Tuning a minibinder against epidermin decarboxylase

The starting design is a 71-residue minibinder whose second and third helices lie across a largely helical patch of epidermin decarboxylase, from Bacillota.

Target: MYGKLLICATASINVININHYIVELKQHFDEVNILFSPSSKNFINTDVLKLFCDNLYDEIKDPLLNHINIVENHEYILVLPASANTINKIANGICDNLLTTVCLTGYQKLFIFPNMNIRMWGNPFLQKNIDLLKNNDVKVYSPDMNKSFEISSGRYKNNITMPNIENVLNFVLNNEKRPLD

Starting design: MPIFSDEELEEAFEAFGNGDYAEFVEAVAEAYISSSSSDDDDDDDDDAERLALLRRQVQEVLRRLKERRQQ

In silico complex, binder last:
Amino acid sequence: MYGKLLICATASINVININHYIVELKQHFDEVNILFSPSSKNFINTDVLKLFCDNLYDEIKDPLLNHINIVENHEYILVLPASANTINKIANGICDNLLTTVCLTGYQKLFIFPNMNIRMWGNPFLQKNIDLLKNNDVKVYSPDMNKSFEISSGRYKNNITMPNIENVLNFVLNNEKRPLD
Amino acid sequence: MPIFSDEELEEAFEAFGNGDYAEFVEAVAEAYISSSSSDDDDDDDDDAERLALLRRQVQEVLRRLKERRQQ
Repeated sequence: MYGKLLICATASINVININHYIVELKQHFDEVNILFSPSSKNFINTDVLKLFCDNLYDEIKDPLLNHINIVENHEYILVLPASANTINKIANGICDNLLTTVCLTGYQKLFIFPNMNIRMWGNPFLQKNIDLLKNNDVKVYSPDMNKSFEISSGRYKNNITMPNIENVLNFVLNNEKRPLD
Repeated sequence: MPIFSDEELEEAFEAFGNGDYAEFVEAVAEAYISSSSSDDDDDDDDDAERLALLRRQVQEVLRRLKERRQQ
């Protein structure tokens, strides 16, 4: 069994499938807890989520929550899915909500899974921010792409897909935080 | 009153042990949403009790699966 894992979920339509990830991750980790960005809450039924996760962090309902305790309580912090907005905030040290503050404080435990529109993925400022994160030992997953033919447009369409669960597990377990000398 | 019968829990456990996680997640979510949205009363205490019972059943299924995989 691996330790406790935190999912920091940010705005993407694909966050609607987060319960499948929670259930699978709970088979390998002692706890799977979750924290949403403010905008991602619009895509999620939190009552259904509470059926599967161990804890849901909500700073409005629990004013004693603080980022240090959250970071210290987890061995793994996954940003899944990670929006372009959240990636850019993390890369620039912005901590304007509990999620971004946890990511700032726990950056050595971060595993970032980007998910966004392909045109946003191609943005050079985002890519520079991703390179900056990687150069500082933050683990950033290279998103999977799926080409499909779109009949309405008459051309192939590249889509970023959510990583399958085995790729998430392999990325986290093969890229654990670096051992100290 | 449990939301799942013992037979339904056993079927979920077997399906889950065979890697049918998507079916399990969808069945549980559907059962909760249906019982909640079609509820004839507005009693929040009944909804909280149903949620707690269903969560206990779900967590027990997940616990048994984890033990089975570790053996």

Binder V25, V28 and V58 pack against target F52, while R55, Q59 and K66 hydrogen-bond to the target's backbone. All structures and effects of sequence changes here are inferred by computation, not measured. Each variant is built on the working design, the best so far, which initially is the starting design. Residues are the binder's unless marked as the target's.

The first variant combines L51->I and L65->N. In helix 3, L51 packs on target D47 and L51, and L65 on target Q27. With both in place, predicted binding falls. No reliable pose emerges, and neither substitution can be blamed individually.

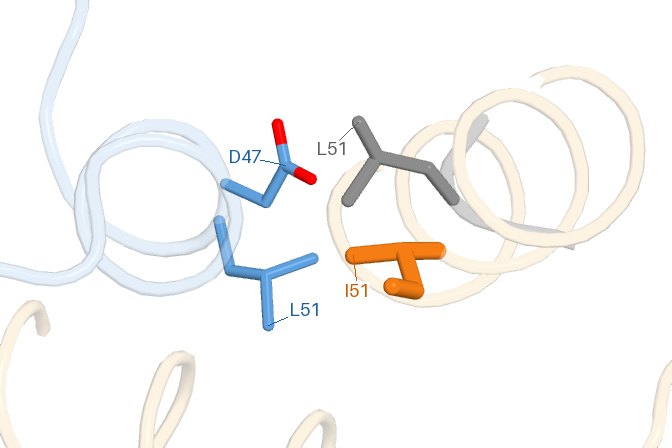
L51->I overlaid on the earlier pose near target D47 and L51, with the old side chain gray, the new orange and target residues blue. The close-ups each come from a single predicted structure, whose polar contacts are dashed; the description keeps to bonds found in a majority of the models.

Next come Q59->H and K66->E. Q59 hydrogen-bonds to target K26 and the backbone of target L51 and F52, while K66 bonds to the backbone of target K26 and F29. Think of the pair as a predicted downgrade. The placement becomes uncertain, perhaps because histidine cannot match glutamine's geometry or glutamate cannot donate lysine's hydrogen bonds.

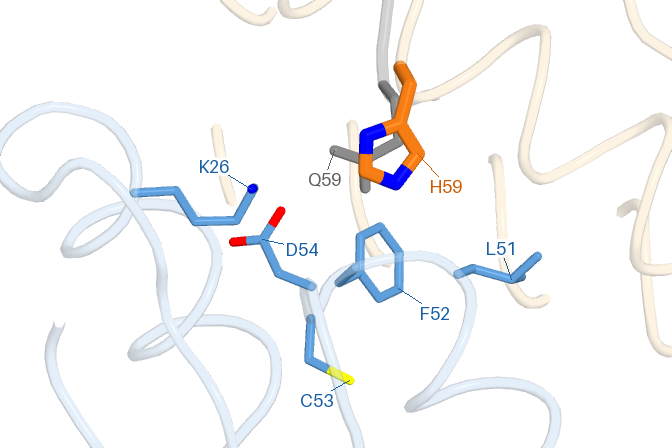
Q59->H beside target K26, L51, F52, C53 and D54.

Q59->R with L65->N alters the same glutamine and the leucine against target Q27. The computed change is a decrease in binding, with no dependable pose. Arginine may be too long here, and would bring positive charge near target K26.

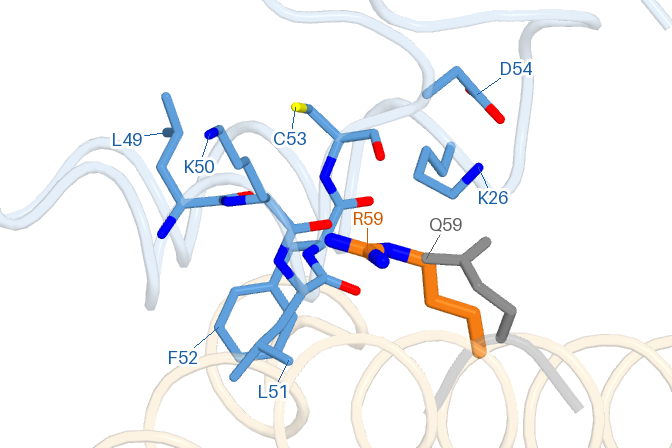
Q59->R overlaid on the earlier pose near target K26 and L49 through D54.

F16->L and Y32->M replace two aromatics: F16 in helix 1 rests on target V23, and Y32 in helix 2 contacts target D47 and L51, hydrogen-bonding to the former. Benchmarked against the working design, predicted binding is about equal, so neither is kept. L16 only grazes target V23. M32 loses the hydrogen bond but adds packing on target V48, possibly compensating.

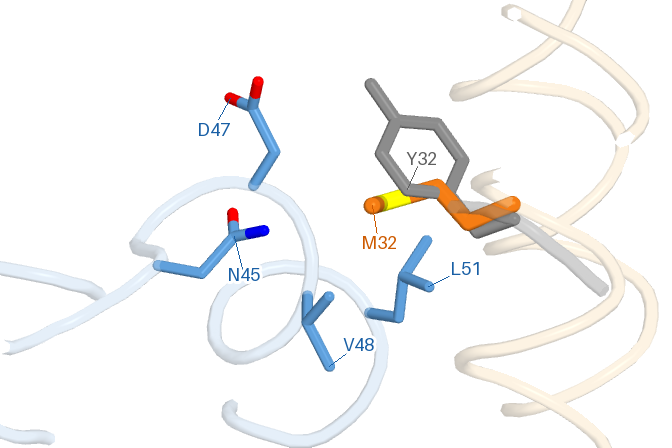
Y32->M among target N45, D47, V48 and L51.

Now take A22->R, L62->I and L65->N. A22 in helix 2 brushes target H20, L62 packs on target V23 and K26, and L65 on target Q27. If all three are made, binding is expected to be better, and this becomes the working design. R22 hydrogen-bonds to target H20 and N65 to target Q27, I62 retains target K26, and R69 gains a salt bridge to target E24. Polar partners plausibly suit these polar residues, though the credit cannot be divided.

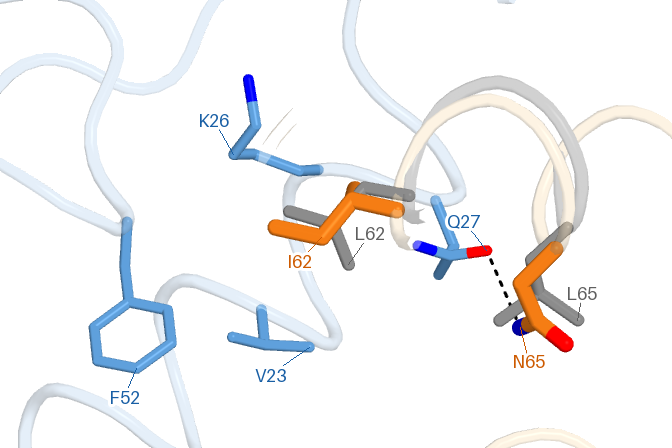
L62->I and L65->N near target V23, K26, Q27 and F52.

L51->W, L54->H and R55->I change three helix 3 residues that pack on target L51. R55 also hydrogen-bonds to the backbone of target K50, C53 and D54. The predicted effect is strongly unfavorable, leaving no credible pose. Isoleucine cannot supply those bonds, and the new rings may disturb the packing.

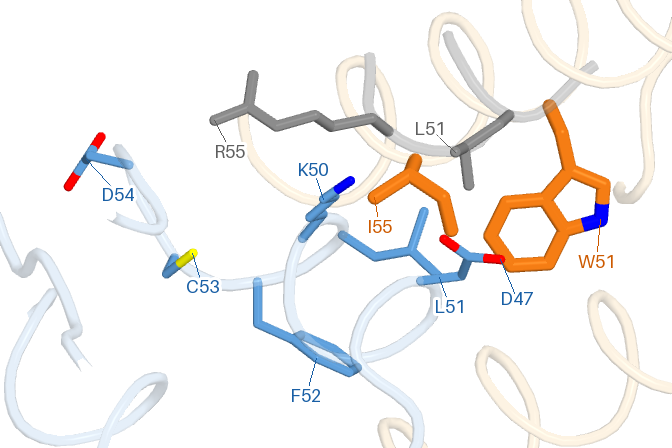
R55->I and L51->W overlaid on the earlier pose near target D47 and K50 through D54.

Another variant joins A29->M, Y32->L and K66->E. A29 skims target V48, Y32 hydrogen-bonds to target D47, and K66 grips the target's backbone. With these in place, predicted binding falls sharply and the pose is unresolved. Removing two hydrogen-bond donors together is a possible cause.

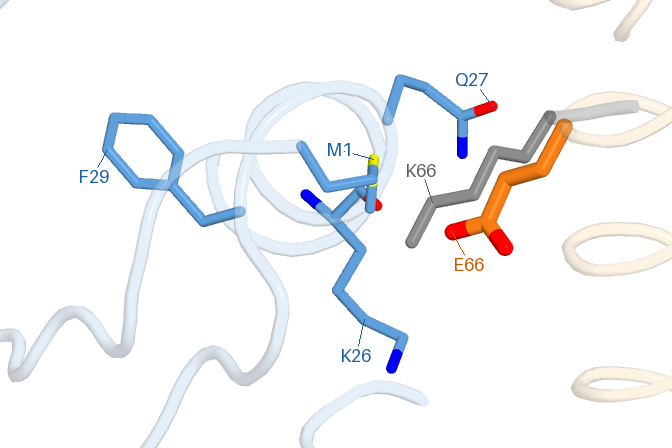
K66->E beside target M1, K26, Q27 and F29.

R55->Y and V58->A replace the backbone-binding arginine and a valine lying on target F52. Think of this as a major predicted downgrade, with no settled placement. Tyrosine probably cannot reproduce arginine's spread of hydrogen bonds, and alanine offers less nonpolar surface.

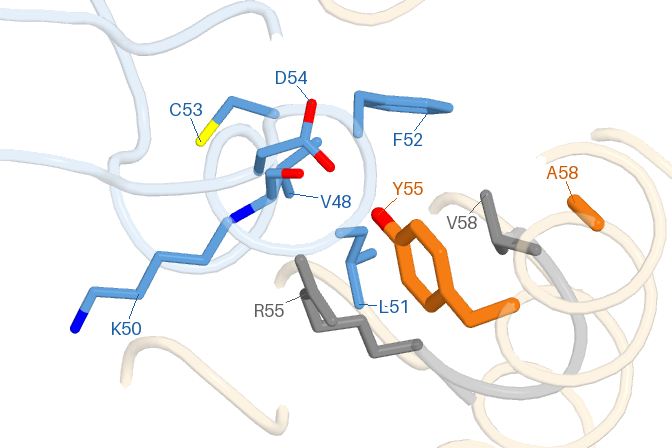
R55->Y and V58->A overlaid on the earlier pose near target V48 and K50 through D54.

F16->L now appears alone, shrinking the side chain against target V23. Computed binding increases, and the substitution is carried forward. L16 makes only faint contact, but F24 now packs on target V23 and Q70 on target M1, while R69 loses its salt bridge. The smaller residue may let its neighbors settle. Its earlier neutral showing could reflect Y32->M or the different background.

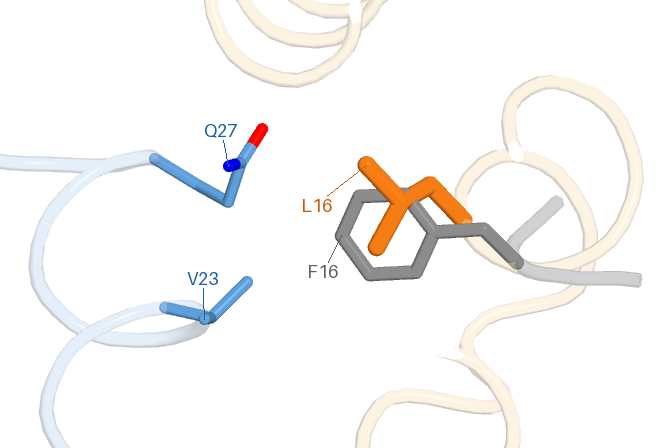
F16->L near target V23 and Q27.

Y21->R and K66->Y follow. Y21 in helix 2 covers target V23, E24 and Q27, while K66 packs on target M1 and Q27 besides bonding to the backbone. Against the working design, this variant ranks far lower for predicted binding and lacks a trustworthy pose. Losing either the aromatic cover or the lysine's amine could be responsible.

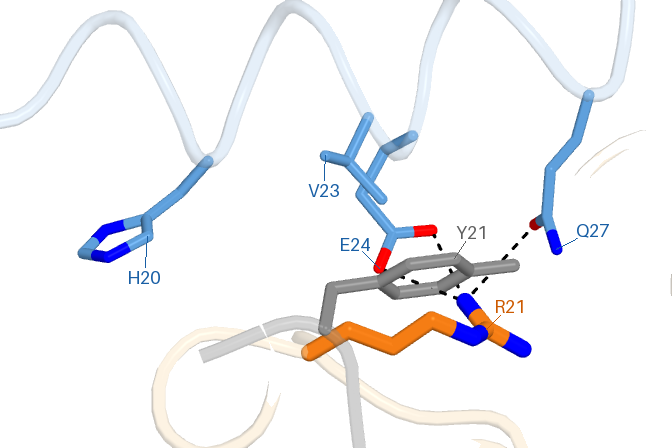
Y21->R beside target H20, V23, E24 and Q27.

Q59->A trims the glutamine linking target K26 to the backbone of target L51 and F52. If it is made, binding is expected to be much poorer. A59 has no lasting target contact, and K66 loses its backbone hydrogen bond to target Q27. Together with the histidine and arginine variants, this suggests the site needs glutamine's particular reach and amide group.

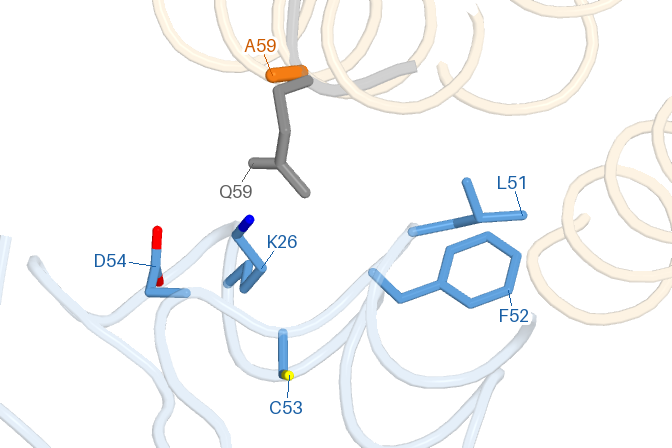
Q59->A near target K26, L51, F52, C53 and D54.

E10->D in helix 1 and A29->E in helix 2 alter residues with no consistent target contact in the working design. The predicted effect is favorable, and both are kept. D10 stays clear of the target, while E29 just reaches target N19 and V48. Glutamate's extra length may help, but such light contacts do not establish the cause.

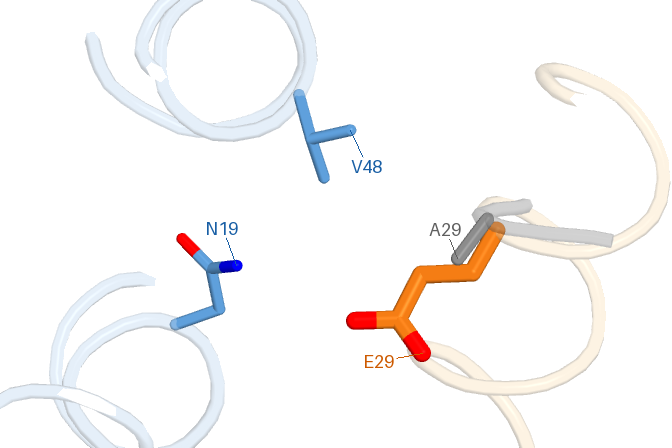
A29->E near target N19 and V48.

E8->Q and D45->E, in helices 1 and 3, also change residues without regular target contacts. With them in place, predicted binding stays about level, and neither is retained. The replacements likewise stay off the interface.

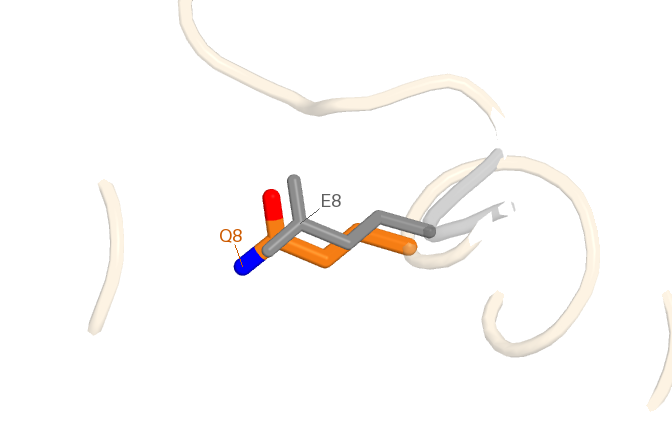
E8->Q, with no target residue close enough to draw.

E8->Q is then paired with L51->I, whose leucine packs on target D47 and L51. Think of this as roughly neutral for predicted binding, leaving the working design unchanged. Q8 makes no contact, and I51 keeps only target D47. Isoleucine seems tolerable here. Since N65 is also accommodated, the contacts do not explain the first variant's decline.

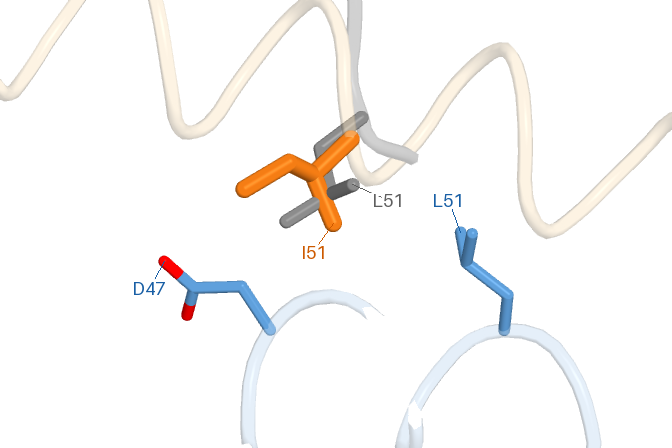
L51->I beside target D47 and L51.

L51->I next joins D6->P in helix 1 and D47->I in helix 3, replacing two aspartates that have no persistent target contact. Computed binding decreases greatly, and no pose is convincing. Because I51 was just tolerated, suspicion falls on the other two, which might disturb the binder's own helices.

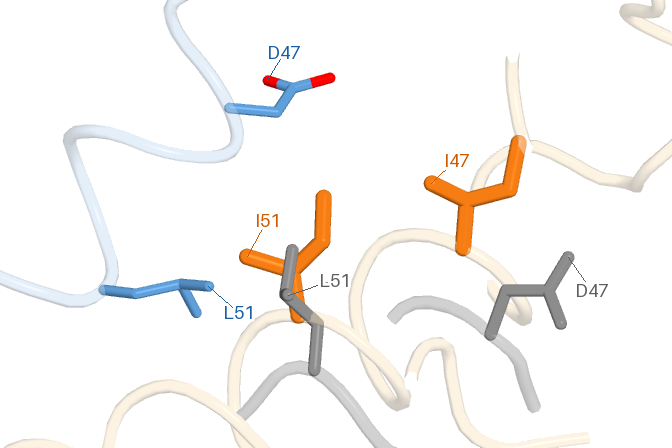
L51->I and D47->I overlaid near target D47 and L51.

E26->D in helix 2 and D41->E in a loop swap acids that do not steadily touch the target. Compared with the working design, predicted binding ranks about the same, so neither is adopted. Both remain out of contact. E29 gains a hydrogen bond to target N19 and packing on target V48, without evident benefit.

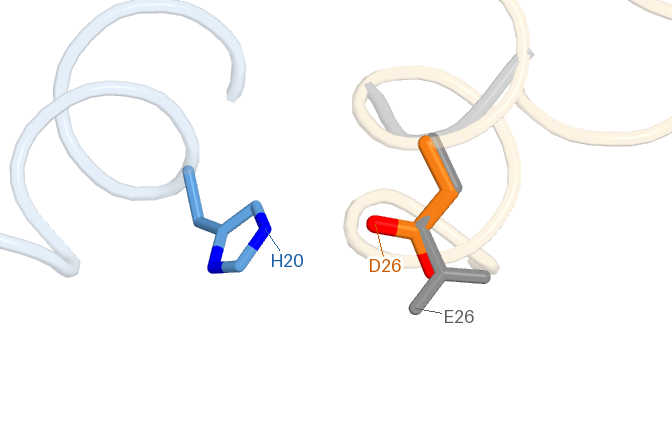
E26->D near target H20.

R55->L alone replaces the arginine bonded to the backbone of target K50, C53 and D54. If it is made, binding is expected to be far poorer, with no reliable pose. Leucine could pack on target L51, but its side chain donates no hydrogen bonds. This fits the isoleucine and tyrosine variants, and points to arginine's guanidinium group as an anchor.

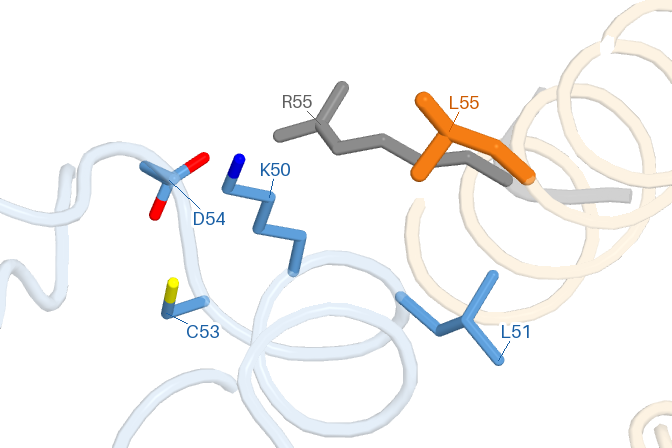
R55->L near target K50, L51, C53 and D54.

A12->L in helix 1 and Q57->E in helix 3 change residues with no sustained target contact. The predicted effect is favorable, and both are carried forward. Neither new residue engages the target, although E29 now packs on target V48 and R69 loses a hydrogen bond to target H28. These contacts do not explain the gain, which might come from a steadier binder fold.

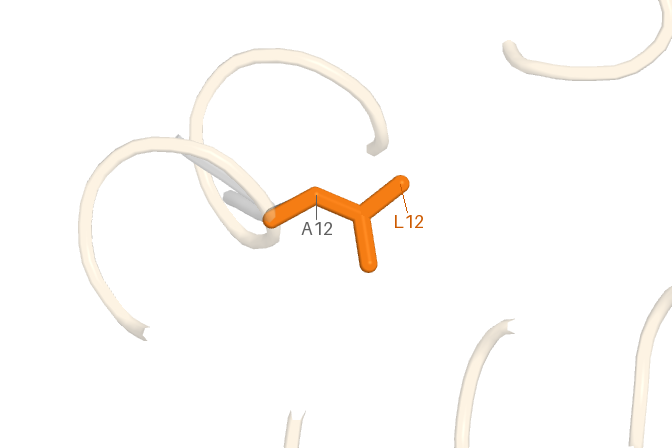
A12->L, with no target residue close enough to draw.

This is the best design overall, with a confidently modelled interface and far better predicted binding than the start. It carries E10->D, A12->L, F16->L, A22->R, A29->E, Q57->E, L62->I and L65->N.

Final design: MPIFSDEELDELFEALGNGDYREFVEAVEEAYISSSSSDDDDDDDDDAERLALLRREVQEVIRRNKERRQQ

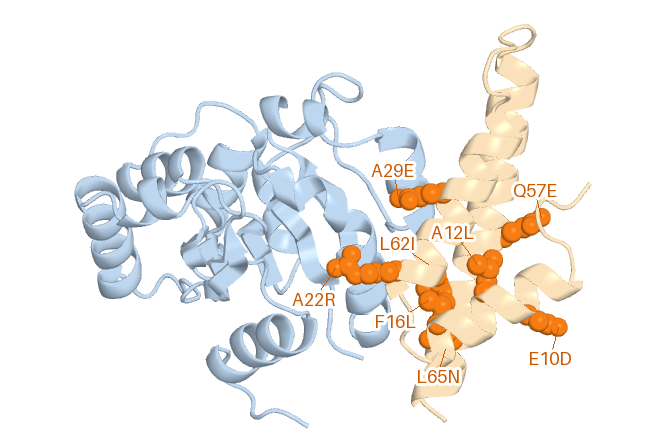
The final complex, with the target pale blue, the binder pale orange and side chains that differ from the start as orange spheres.

For this target, the predictions favor a nonpolar center bordered by precise hydrogen bonds. Y21, F24, V25, V28, Y32, L51, L54 and V58 supply aromatic and aliphatic cover for target V23, V48, L51 and F52. Arginine at 55 and glutamine at 59 bond to the target's backbone and are the best-supported anchors. Lysine at 66 looks worth keeping too, though it was only replaced alongside other changes.

At the edges, the predictions favor leucine over phenylalanine at 16 and, less certainly, glutamate at 29 and asparagine at 65, facing target N19 and Q27. R22 arrived in a favorable group but has no steady contact in the final model. Avoid stripping hydrogen-bond donors from the anchors, and be wary of putting proline or branched nonpolar residues in place of helical aspartates, even away from the interface.